# Fitting an antibody Fv to an acidic helical surface

How does an antibody hold on to a helical surface crowded with carboxylates? Burying aspartate and glutamate costs them their water, so a binder has to supply polar partners while also covering the leucine, alanine and phenylalanine between them. That is the problem posed by this site on the SOS cell division inhibitor from Marinobacter. All structures and binding effects here are computed, and only experiments could confirm them.

Target sequence: MANPENLLSDLDQLQDELALALDNQDWERLGQLNARVRPTVEPLMAELEQGRLDATLVRERLEALNRFVAEADAAAVKARDEAKASLKGVSQNRNAAKTYQNVSSNRQR

Starting Fv: VH: EVQLVESGGGLVQPGGSLRLSCSASGFTFQFHHMHWVRQVPGKGLVWISFTWLSGGTTAYADSVRGRFIISRDNAKNTLYLEMNNLRGEDTAVYYCARDLLGRHDWGQGTLVTVSS VL: DIQLTQSPDSLAVSLGERATINCKSSQSLYSSGYRRNRLNWYQQRPGQPPRLLIHWASNRASGVPDRFSGSGFGTDFTLTITSLQAEDVAIYYCQQSLSMPRTFGQGTKLEIK

This is the structural model for those sequences.
Amino acid sequence: MANPENLLSDLDQLQDELALALDNQDWERLGQLNARVRPTVEPLMAELEQGRLDATLVRERLEALNRFVAEADAAAVKARDEAKASLKGVSQNRNAAKTYQNVSSNRQR
Amino acid sequence: EVQLVESGGGLVQPGGSLRLSCSASGFTFQFHHMHWVRQVPGKGLVWISFTWLSGGTTAYADSVRGRFIISRDNAKNTLYLEMNNLRGEDTAVYYCARDLLGRHDWGQGTLVTVSS
Amino acid sequence: DIQLTQSPDSLAVSLGERATINCKSSQSLYSSGYRRNRLNWYQQRPGQPPRLLIHWASNRASGVPDRFSGSGFGTDFTLTITSLQAEDVAIYYCQQSLSMPRTFGQGTKLEIK
């Protein structure tokens, strides 16, 4: 099975990539990264269930993802309001926010 | 662009205290891990502390554990290092660093001199 | 903590020639999840902060000349500078990014012969 320390490192890398994409207002990249959240978190939750990970470490990271969702949504709304052209239908921010919220809710068993 | 500006260095007597600040701009501060790294003049880089996004999780090198306190204020985009019970071996340039994908972006450093 | 040991401690090389700096890690830096060796190289010129040269063992950072290259796997890594220029006089550090805390090699001073 995967080394728990490597799983935490993978999640931390994903958080860094999300933060960089937000800083660059790279909405397409955010959508791509959002698809990796569940595959990255699920193995951590499995290790947590088996008692091989400290719950506090996982909680801190999931809380950071929740804060990220809120900031990303606010930034997307602000960017849309500042743009002069109409925004297209499906926004990456609605998809990203919903996915992050689902991951957060699932960790509350 | 990413900018990190350290301040608060200076001359202090052994046993004294200093508080370093690092002002950050050009990135979303609250979503990045931050480090302090020091360099004794003429010597190598030595990691001394880090703090995660919320400031709730921190770690320290053994040489400073119990004497130094890292903290951050995400509302002010500022990283801090409270240094207590300073010793001669703490004389160094102190760098603030942003961790991005394991890579560091560095400030210009601030010199702390601990001398009688 | 992961310890990094560089060799040599100092090196003198003629302009236009090749310089080679080694970094050895106390444990493997390879991440199978990333498929990366999590090792970085920094250059520090006198009076300046460190500058990133190479990340993930072999990836040149933006703005770094082609004459800088990195290689290695697991525990053994190499920074190579070809066609040495006067501006390459600096101290070079390896740094691991596999785990916290981040750790650095002791540095290698490069001089012009």

Numbering runs sequentially along each chain and follows no antibody scheme. Binder residues carry VH or VL, and residues without a prefix belong to the target. Each design is compared with the template, meaning the best design up to that point.

At the outset, CDR-H1 meets Leu22, Asp23 and the stretch from Arg67 to Glu71. CDR-H2 faces Gln15, Glu60 and Arg61, CDR-H3 lies over Asp16, Glu17 and Leu20, and CDR-L1 reaches Asp10 and Gln13.

## CDR-H3 and CDR-L1 along the Asp16 helix

VH Leu101→Asn is predicted to bind far worse. The leucine packs against Asp16 and Glu17 while its backbone hydrogen bonds to Asp16. With asparagine the complex has no reliable predicted arrangement, so the new contacts cannot be read. Losing nonpolar cover is a possible cause, and the leucine stays.

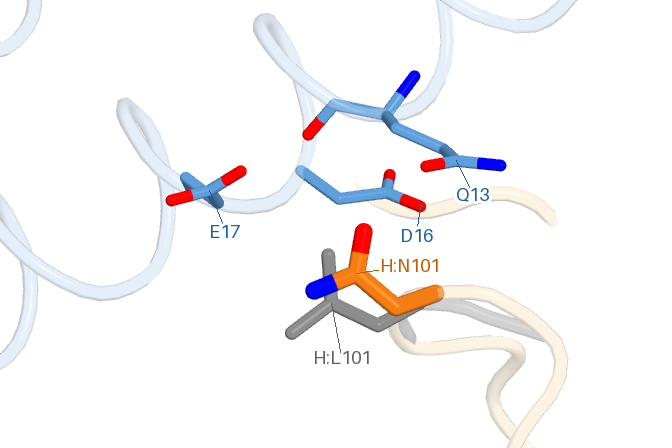
VH Leu101→Asn near Gln13, Asp16 and Glu17, with the old side chain gray, the new one orange and target residues blue. Dashes in these pictures mark polar contacts in a single prediction; the discussion ignores those that don't recur across predictions.

VH Asp99→His is expected to hurt. The aspartate sits close to the like charge of Asp16, whereas histidine hardly reaches that residue. New contacts appear elsewhere: VH His33 with Asp12, VL Leu98 with Asn6, and a salt bridge from VL Arg38 to Asp10. However, VH Leu101 loses its packing and backbone hydrogen bond to Asp16, and VH Trp52 leaves Glu60. Any relief of repulsion seems outweighed by a shift in how the Fv sits, and the aspartate is kept.

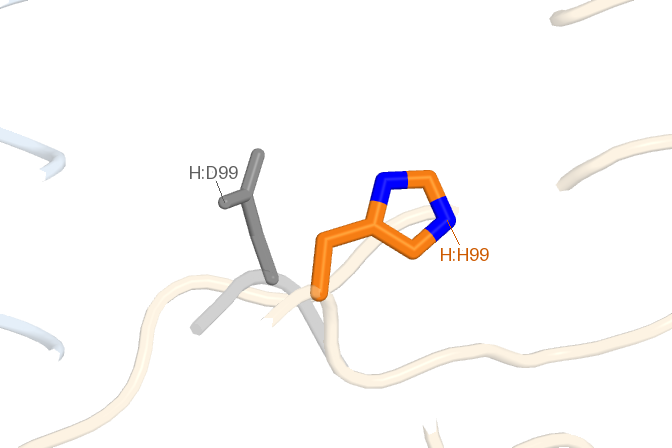
VH Asp99→His, with the old binder laid onto the new pose and no target residue near enough to be drawn.

With VL Tyr34→Leu, predicted binding is about the same. Tyrosine rests on Asp10 and Gln13, while leucine keeps only Gln13, and the hydrogen bond from VH Ser54 to Glu60 also disappears. The ring appears dispensable, but leucine offers no advantage and is not adopted.

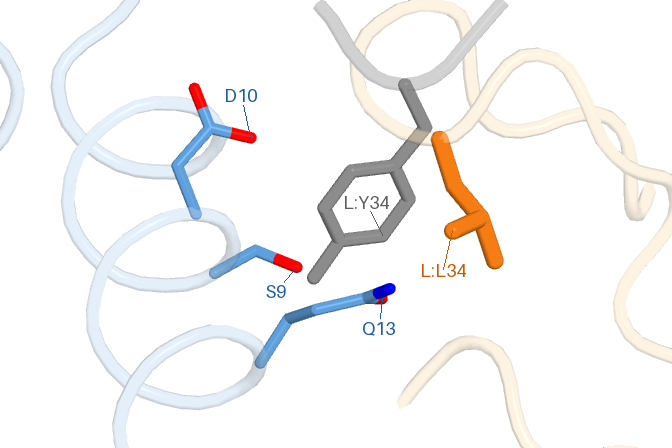
VL Tyr34→Leu beside Ser9, Asp10 and Gln13.

## CDR-H2 between Glu60 and Gln15

VH Trp52→Tyr is a better predicted binder and becomes the template. Tryptophan packs on Glu60 and Arg61, and in this model tyrosine packs on Glu60 alone, so the contacts do not explain the gain. A smaller aromatic ring may simply fit more easily against the helix while still covering the carbon portion of the glutamate.

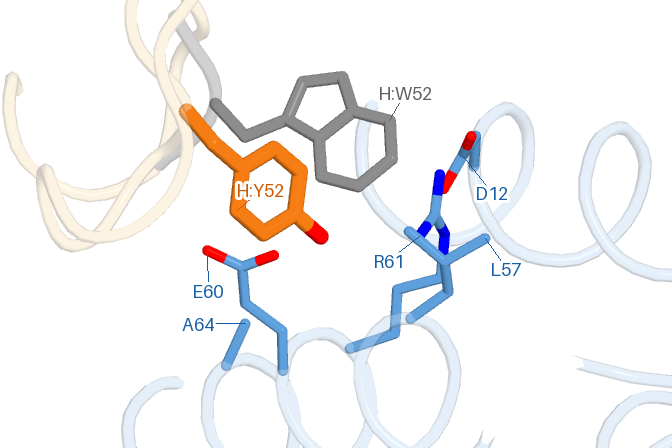
VH Trp52→Tyr among Asp12, Leu57, Glu60, Arg61 and Ala64.

Next door, VH Leu53→Phe scores far below the new template. Phenylalanine keeps the leucine's contact with Gln15 and adds Ala64, but VH Phe31 comes off Arg67 and VH Leu100 comes off Asp16. Losses in the other heavy-chain loops suggest that the rigid ring props the Fv away from the surface. Leucine is retained.

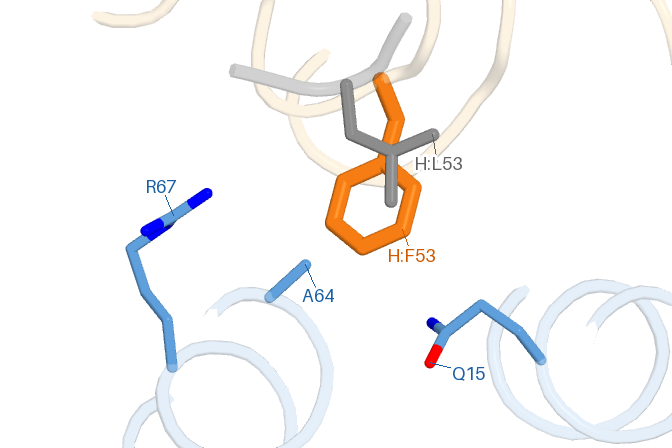
VH Leu53→Phe with Gln15, Ala64 and Arg67.

## CDR-H1 from Asp23 to Glu71

VH Phe27→Trp is predicted to bind worse. Either ring only grazes Asp23, yet with tryptophan VH Phe31 no longer packs on Leu22. This position commonly supports the fold of CDR-H1, so extra bulk probably disturbs the loop that presents the contact residues. The template is unchanged.

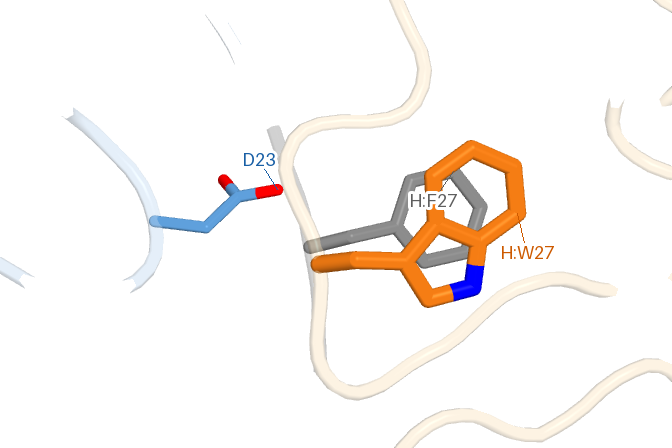
VH Phe27→Trp near Asp23.

VH Phe31→Tyr also makes a poorer predicted binder. Phenylalanine lies against Leu22, Arg67, Phe68 and Glu71. Tyrosine keeps Phe68 and Glu71 but trades Leu22 and Arg67 for Ala19, and both it and VH Gln30 form hydrogen bonds to Glu71. Meanwhile, the backbone of VH Thr28 loses its bond to Asp23. Accommodating the hydroxyl seems to cost more than the new bonds return, so phenylalanine stays.

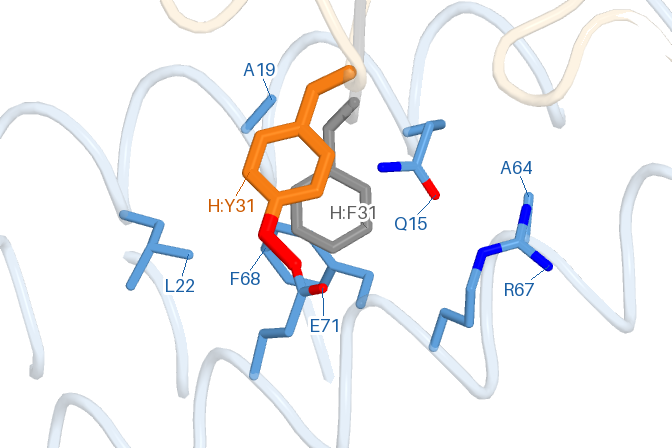
VH Phe31→Tyr surrounded by Gln15, Ala19, Leu22, Ala64, Arg67, Phe68 and Glu71.

## The tip of CDR-H2

VH Ser54→Asn leaves predicted binding essentially unchanged. In the current template the serine only brushes Glu60 and Arg67, and asparagine does the same. The longer polar side chain finds no firm partner and is not carried forward.

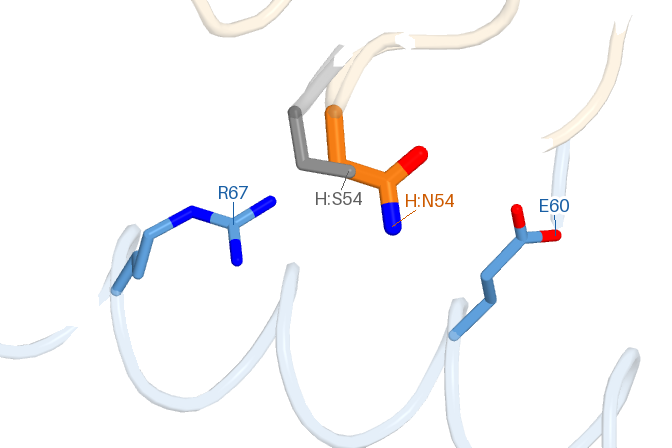
VH Ser54→Asn near Glu60 and Arg67.

At the same position, VH Ser54→Thr is expected to help. Where serine makes only glancing contact, threonine hydrogen bonds to Glu60 and packs against Glu60 and Ala64. VH Leu53 now reaches Ala64 too. The added methyl group plausibly fills a small gap and holds the hydroxyl toward the carboxylate. This design becomes the template.

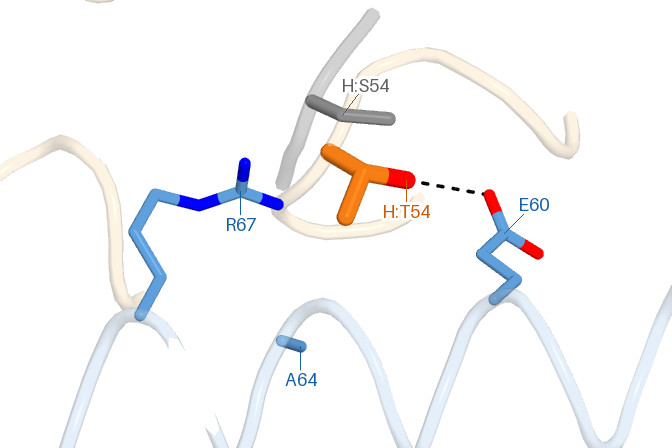
VH Ser54→Thr with Glu60, Ala64 and Arg67.

VH Gly56→Lys scores below that template. Glycine makes a backbone hydrogen bond to Glu60. Lysine gives this up for a salt bridge to Glu63, while VH Gln30 gains a hydrogen bond to Arg67. Exposed salt bridges often contribute little, and glycine may allow a backbone turn that lysine strains. The glycine is kept.

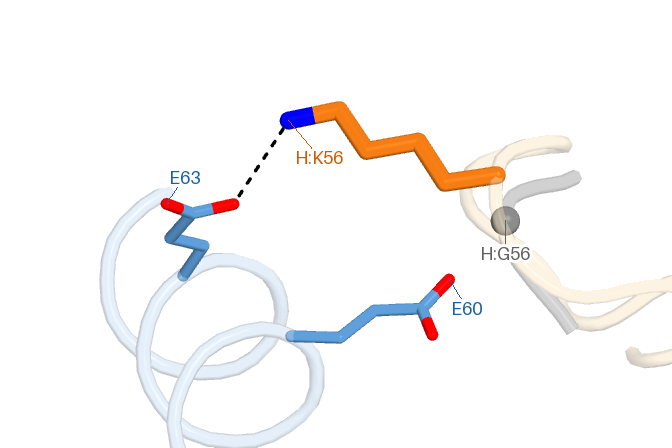
VH Gly56→Lys beside Glu60 and Glu63.

For VH Leu53→Met, the prediction is a tie. Methionine packs on Gln15 and Ala64 just as leucine does. Taken with the phenylalanine design, this suggests a space that accepts an aliphatic chain, branched or straight, much more readily than a ring. Leucine remains in the template.

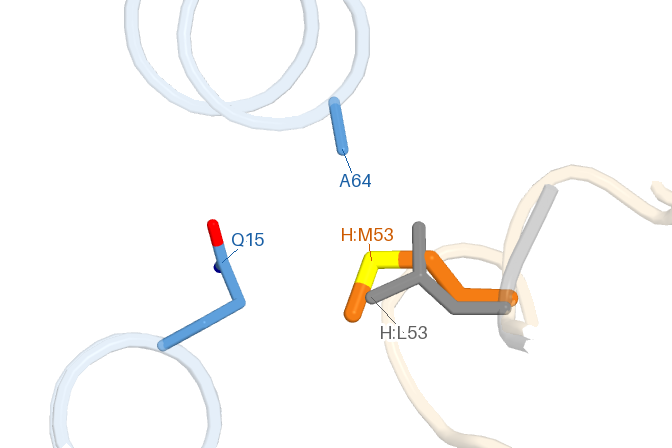
VH Leu53→Met between Gln15 and Ala64.

## CDR-L1 at Ser9 and Gln13

VL Tyr34→Gln is predicted to bind better. By this stage the tyrosine packs only on Gln13. Glutamine preserves that contact and adds hydrogen bonds to Ser9 and Gln13. Its flexible amide can both donate and accept, which likely suits this polar edge and would explain why leucine brought no gain. The replacement joins the template.

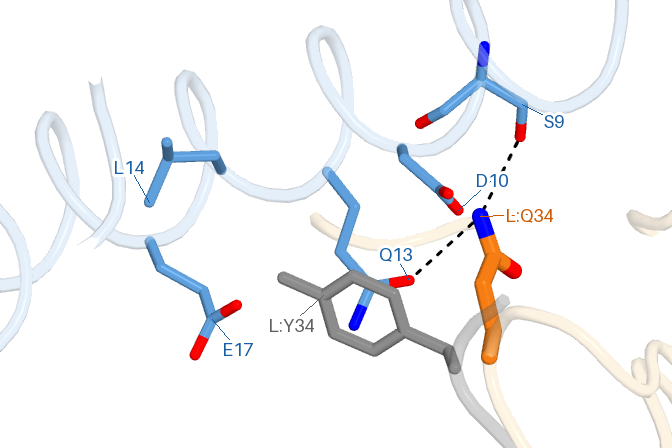
VL Tyr34→Gln with Ser9, Asp10, Gln13, Leu14 and Glu17.

## CDR-H1 and CDR-H3 around Leu20 and Asp23

VH Thr28→Asn scores level with the template. Both residues hydrogen bond to Asp23 through backbone and side chain. Asparagine also touches Leu22, and VH Arg98 gains a salt bridge to Asp23, but these additions bring no net predicted benefit. Either small polar side chain appears adequate, and threonine stays.

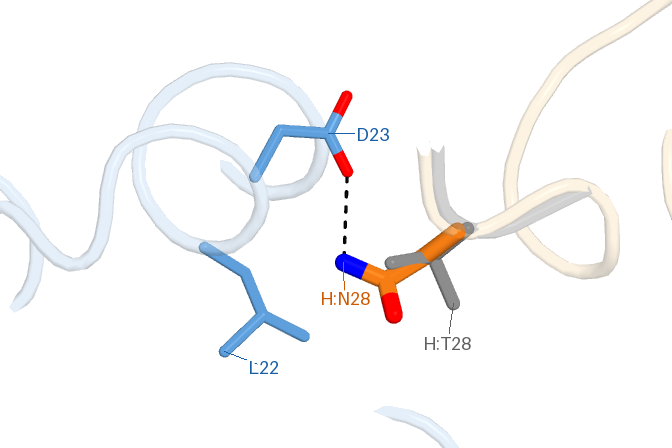
VH Thr28→Asn next to Leu22 and Asp23.

VH Leu100→Val is expected neither to help nor to hurt. Leucine spans Asp16 and Leu20, while the shorter valine reaches only Leu20, and the salt bridge from VH Arg98 to Asp23 appears again. Covering Leu20 may be the main job here, or the bridge may offset the lost packing. The template keeps leucine.

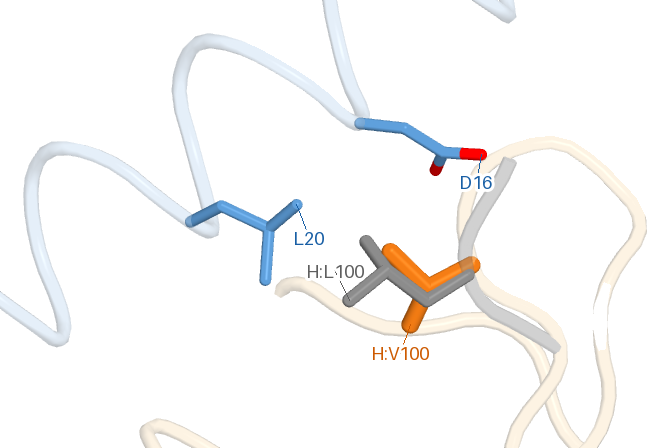
VH Leu100→Val with Asp16 and Leu20.

## The heavy-chain contacts at Asp16, Phe68 and Glu60

On the current template, VH Leu101→Asn is again a far poorer predicted binder. The leucine now packs on Gln13 and Asp16, with its backbone bonded to Asp16. Asparagine keeps that bond and the Gln13 contact but stops packing on Asp16. The backbone bond alone seems insufficient, although the visible change is small for so large a penalty. Leucine stays.

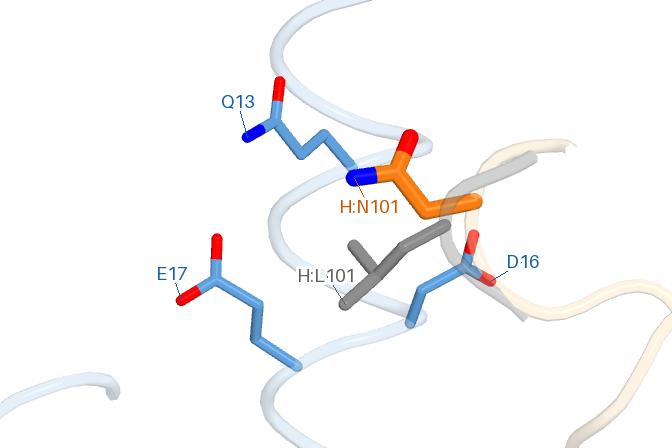
VH Leu101→Asn against Gln13, Asp16 and Glu17.

VH Phe31→Tyr, repeated in this background, is predicted to bind worse. This time the ring holds Leu22, Phe68 and Glu71, and both it and VH Gln30 again hydrogen bond to Glu71. Packing on Arg67 is lost in both tyrosine designs, which suggests that the hydroxyl pulls the ring out of its preferred seat. Phenylalanine is retained.

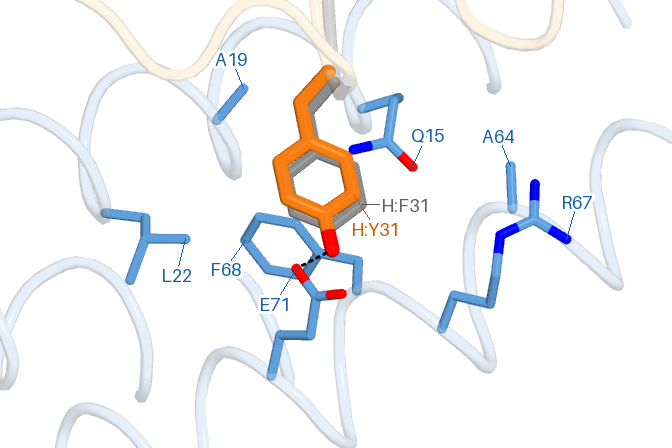
VH Phe31→Tyr among Gln15, Ala19, Leu22, Ala64, Arg67, Phe68 and Glu71.

VH Tyr52→Gln scores far below the template. Tyrosine here packs on both Glu60 and Arg61, and glutamine scarcely meets either. In the same loop, VH Thr54 loses its packing on Glu60 and VH Gly56 loses its backbone bond to it. The ring probably both covers the helix and positions the loop, so it stays.

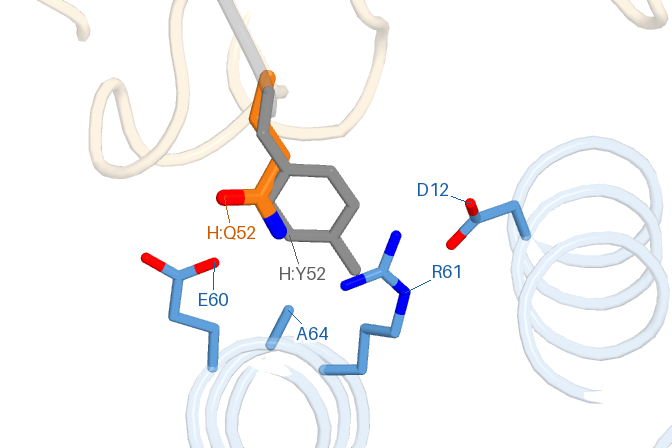
VH Tyr52→Gln near Asp12, Glu60, Arg61 and Ala64.

VH Leu101→Ser is expected to hurt. Serine keeps the backbone hydrogen bond to Asp16 but loses the leucine's packing on Gln13 and Asp16. Together with the asparagine designs, this points to a need for nonpolar bulk, though the contacts do not show why serine costs less than asparagine. The replacement is dropped.

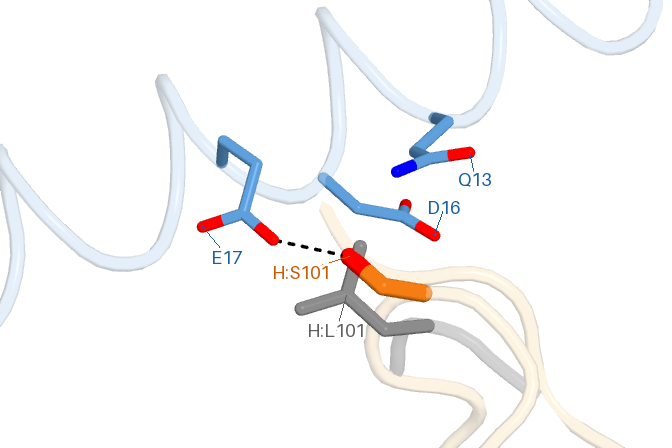
VH Leu101→Ser facing Gln13, Asp16 and Glu17.

## What this target wants from a binder

The best design overall carries VH Trp52→Tyr/VH Ser54→Thr/VL Tyr34→Gln. It is predicted to bind far better than the starting Fv, and its interface is modelled with confidence.

Best design: VH: EVQLVESGGGLVQPGGSLRLSCSASGFTFQFHHMHWVRQVPGKGLVWISFTYLTGGTTAYADSVRGRFIISRDNAKNTLYLEMNNLRGEDTAVYYCARDLLGRHDWGQGTLVTVSS VL: DIQLTQSPDSLAVSLGERATINCKSSQSLYSSGQRRNRLNWYQQRPGQPPRLLIHWASNRASGVPDRFSGSGFGTDFTLTITSLQAEDVAIYYCQQSLSMPRTFGQGTKLEIK

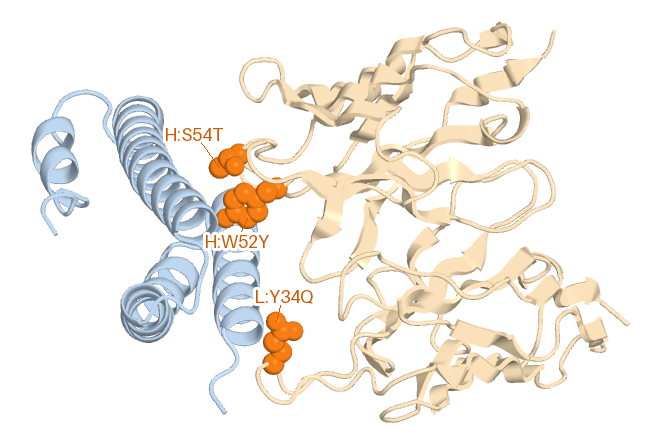
The whole final complex, with the target pale blue, the binder pale orange and the side chains that differ from the start as orange spheres.

Despite the acidic surface, the predictions favor nonpolar and aromatic side chains at the main packing positions. These are phenylalanine at VH 31 against Leu22, Arg67, Phe68 and Glu71, leucine at VH 101 over Gln13 and Asp16, and a ring at VH 52 on Glu60 and Arg61, preferably tyrosine. Leucine or methionine serves at VH 53, and leucine or valine at VH 100.

Around them, the predictions favor neutral hydrogen bonding groups. VH Thr54, VH Thr57 and the backbone of VH Gly56 gather around Glu60. VH His32 and a threonine or asparagine at VH 28 engage Asp23, while VL Gln34 pairs with Ser9 and Gln13. VH His32 and VH Thr57 were never varied, so their importance is untested.

The predictions disfavor larger rings at VH 27, a ring at VH 53, a hydroxyl on VH Phe31, and small polar residues or amides in place of VH Leu101 or VH Tyr52. Adjusting charge with lysine at VH 56 or histidine at VH 99 also scores poorly. On this surface, a new hydrogen bond or salt bridge is expected to pay only if the existing packing and backbone bonds survive.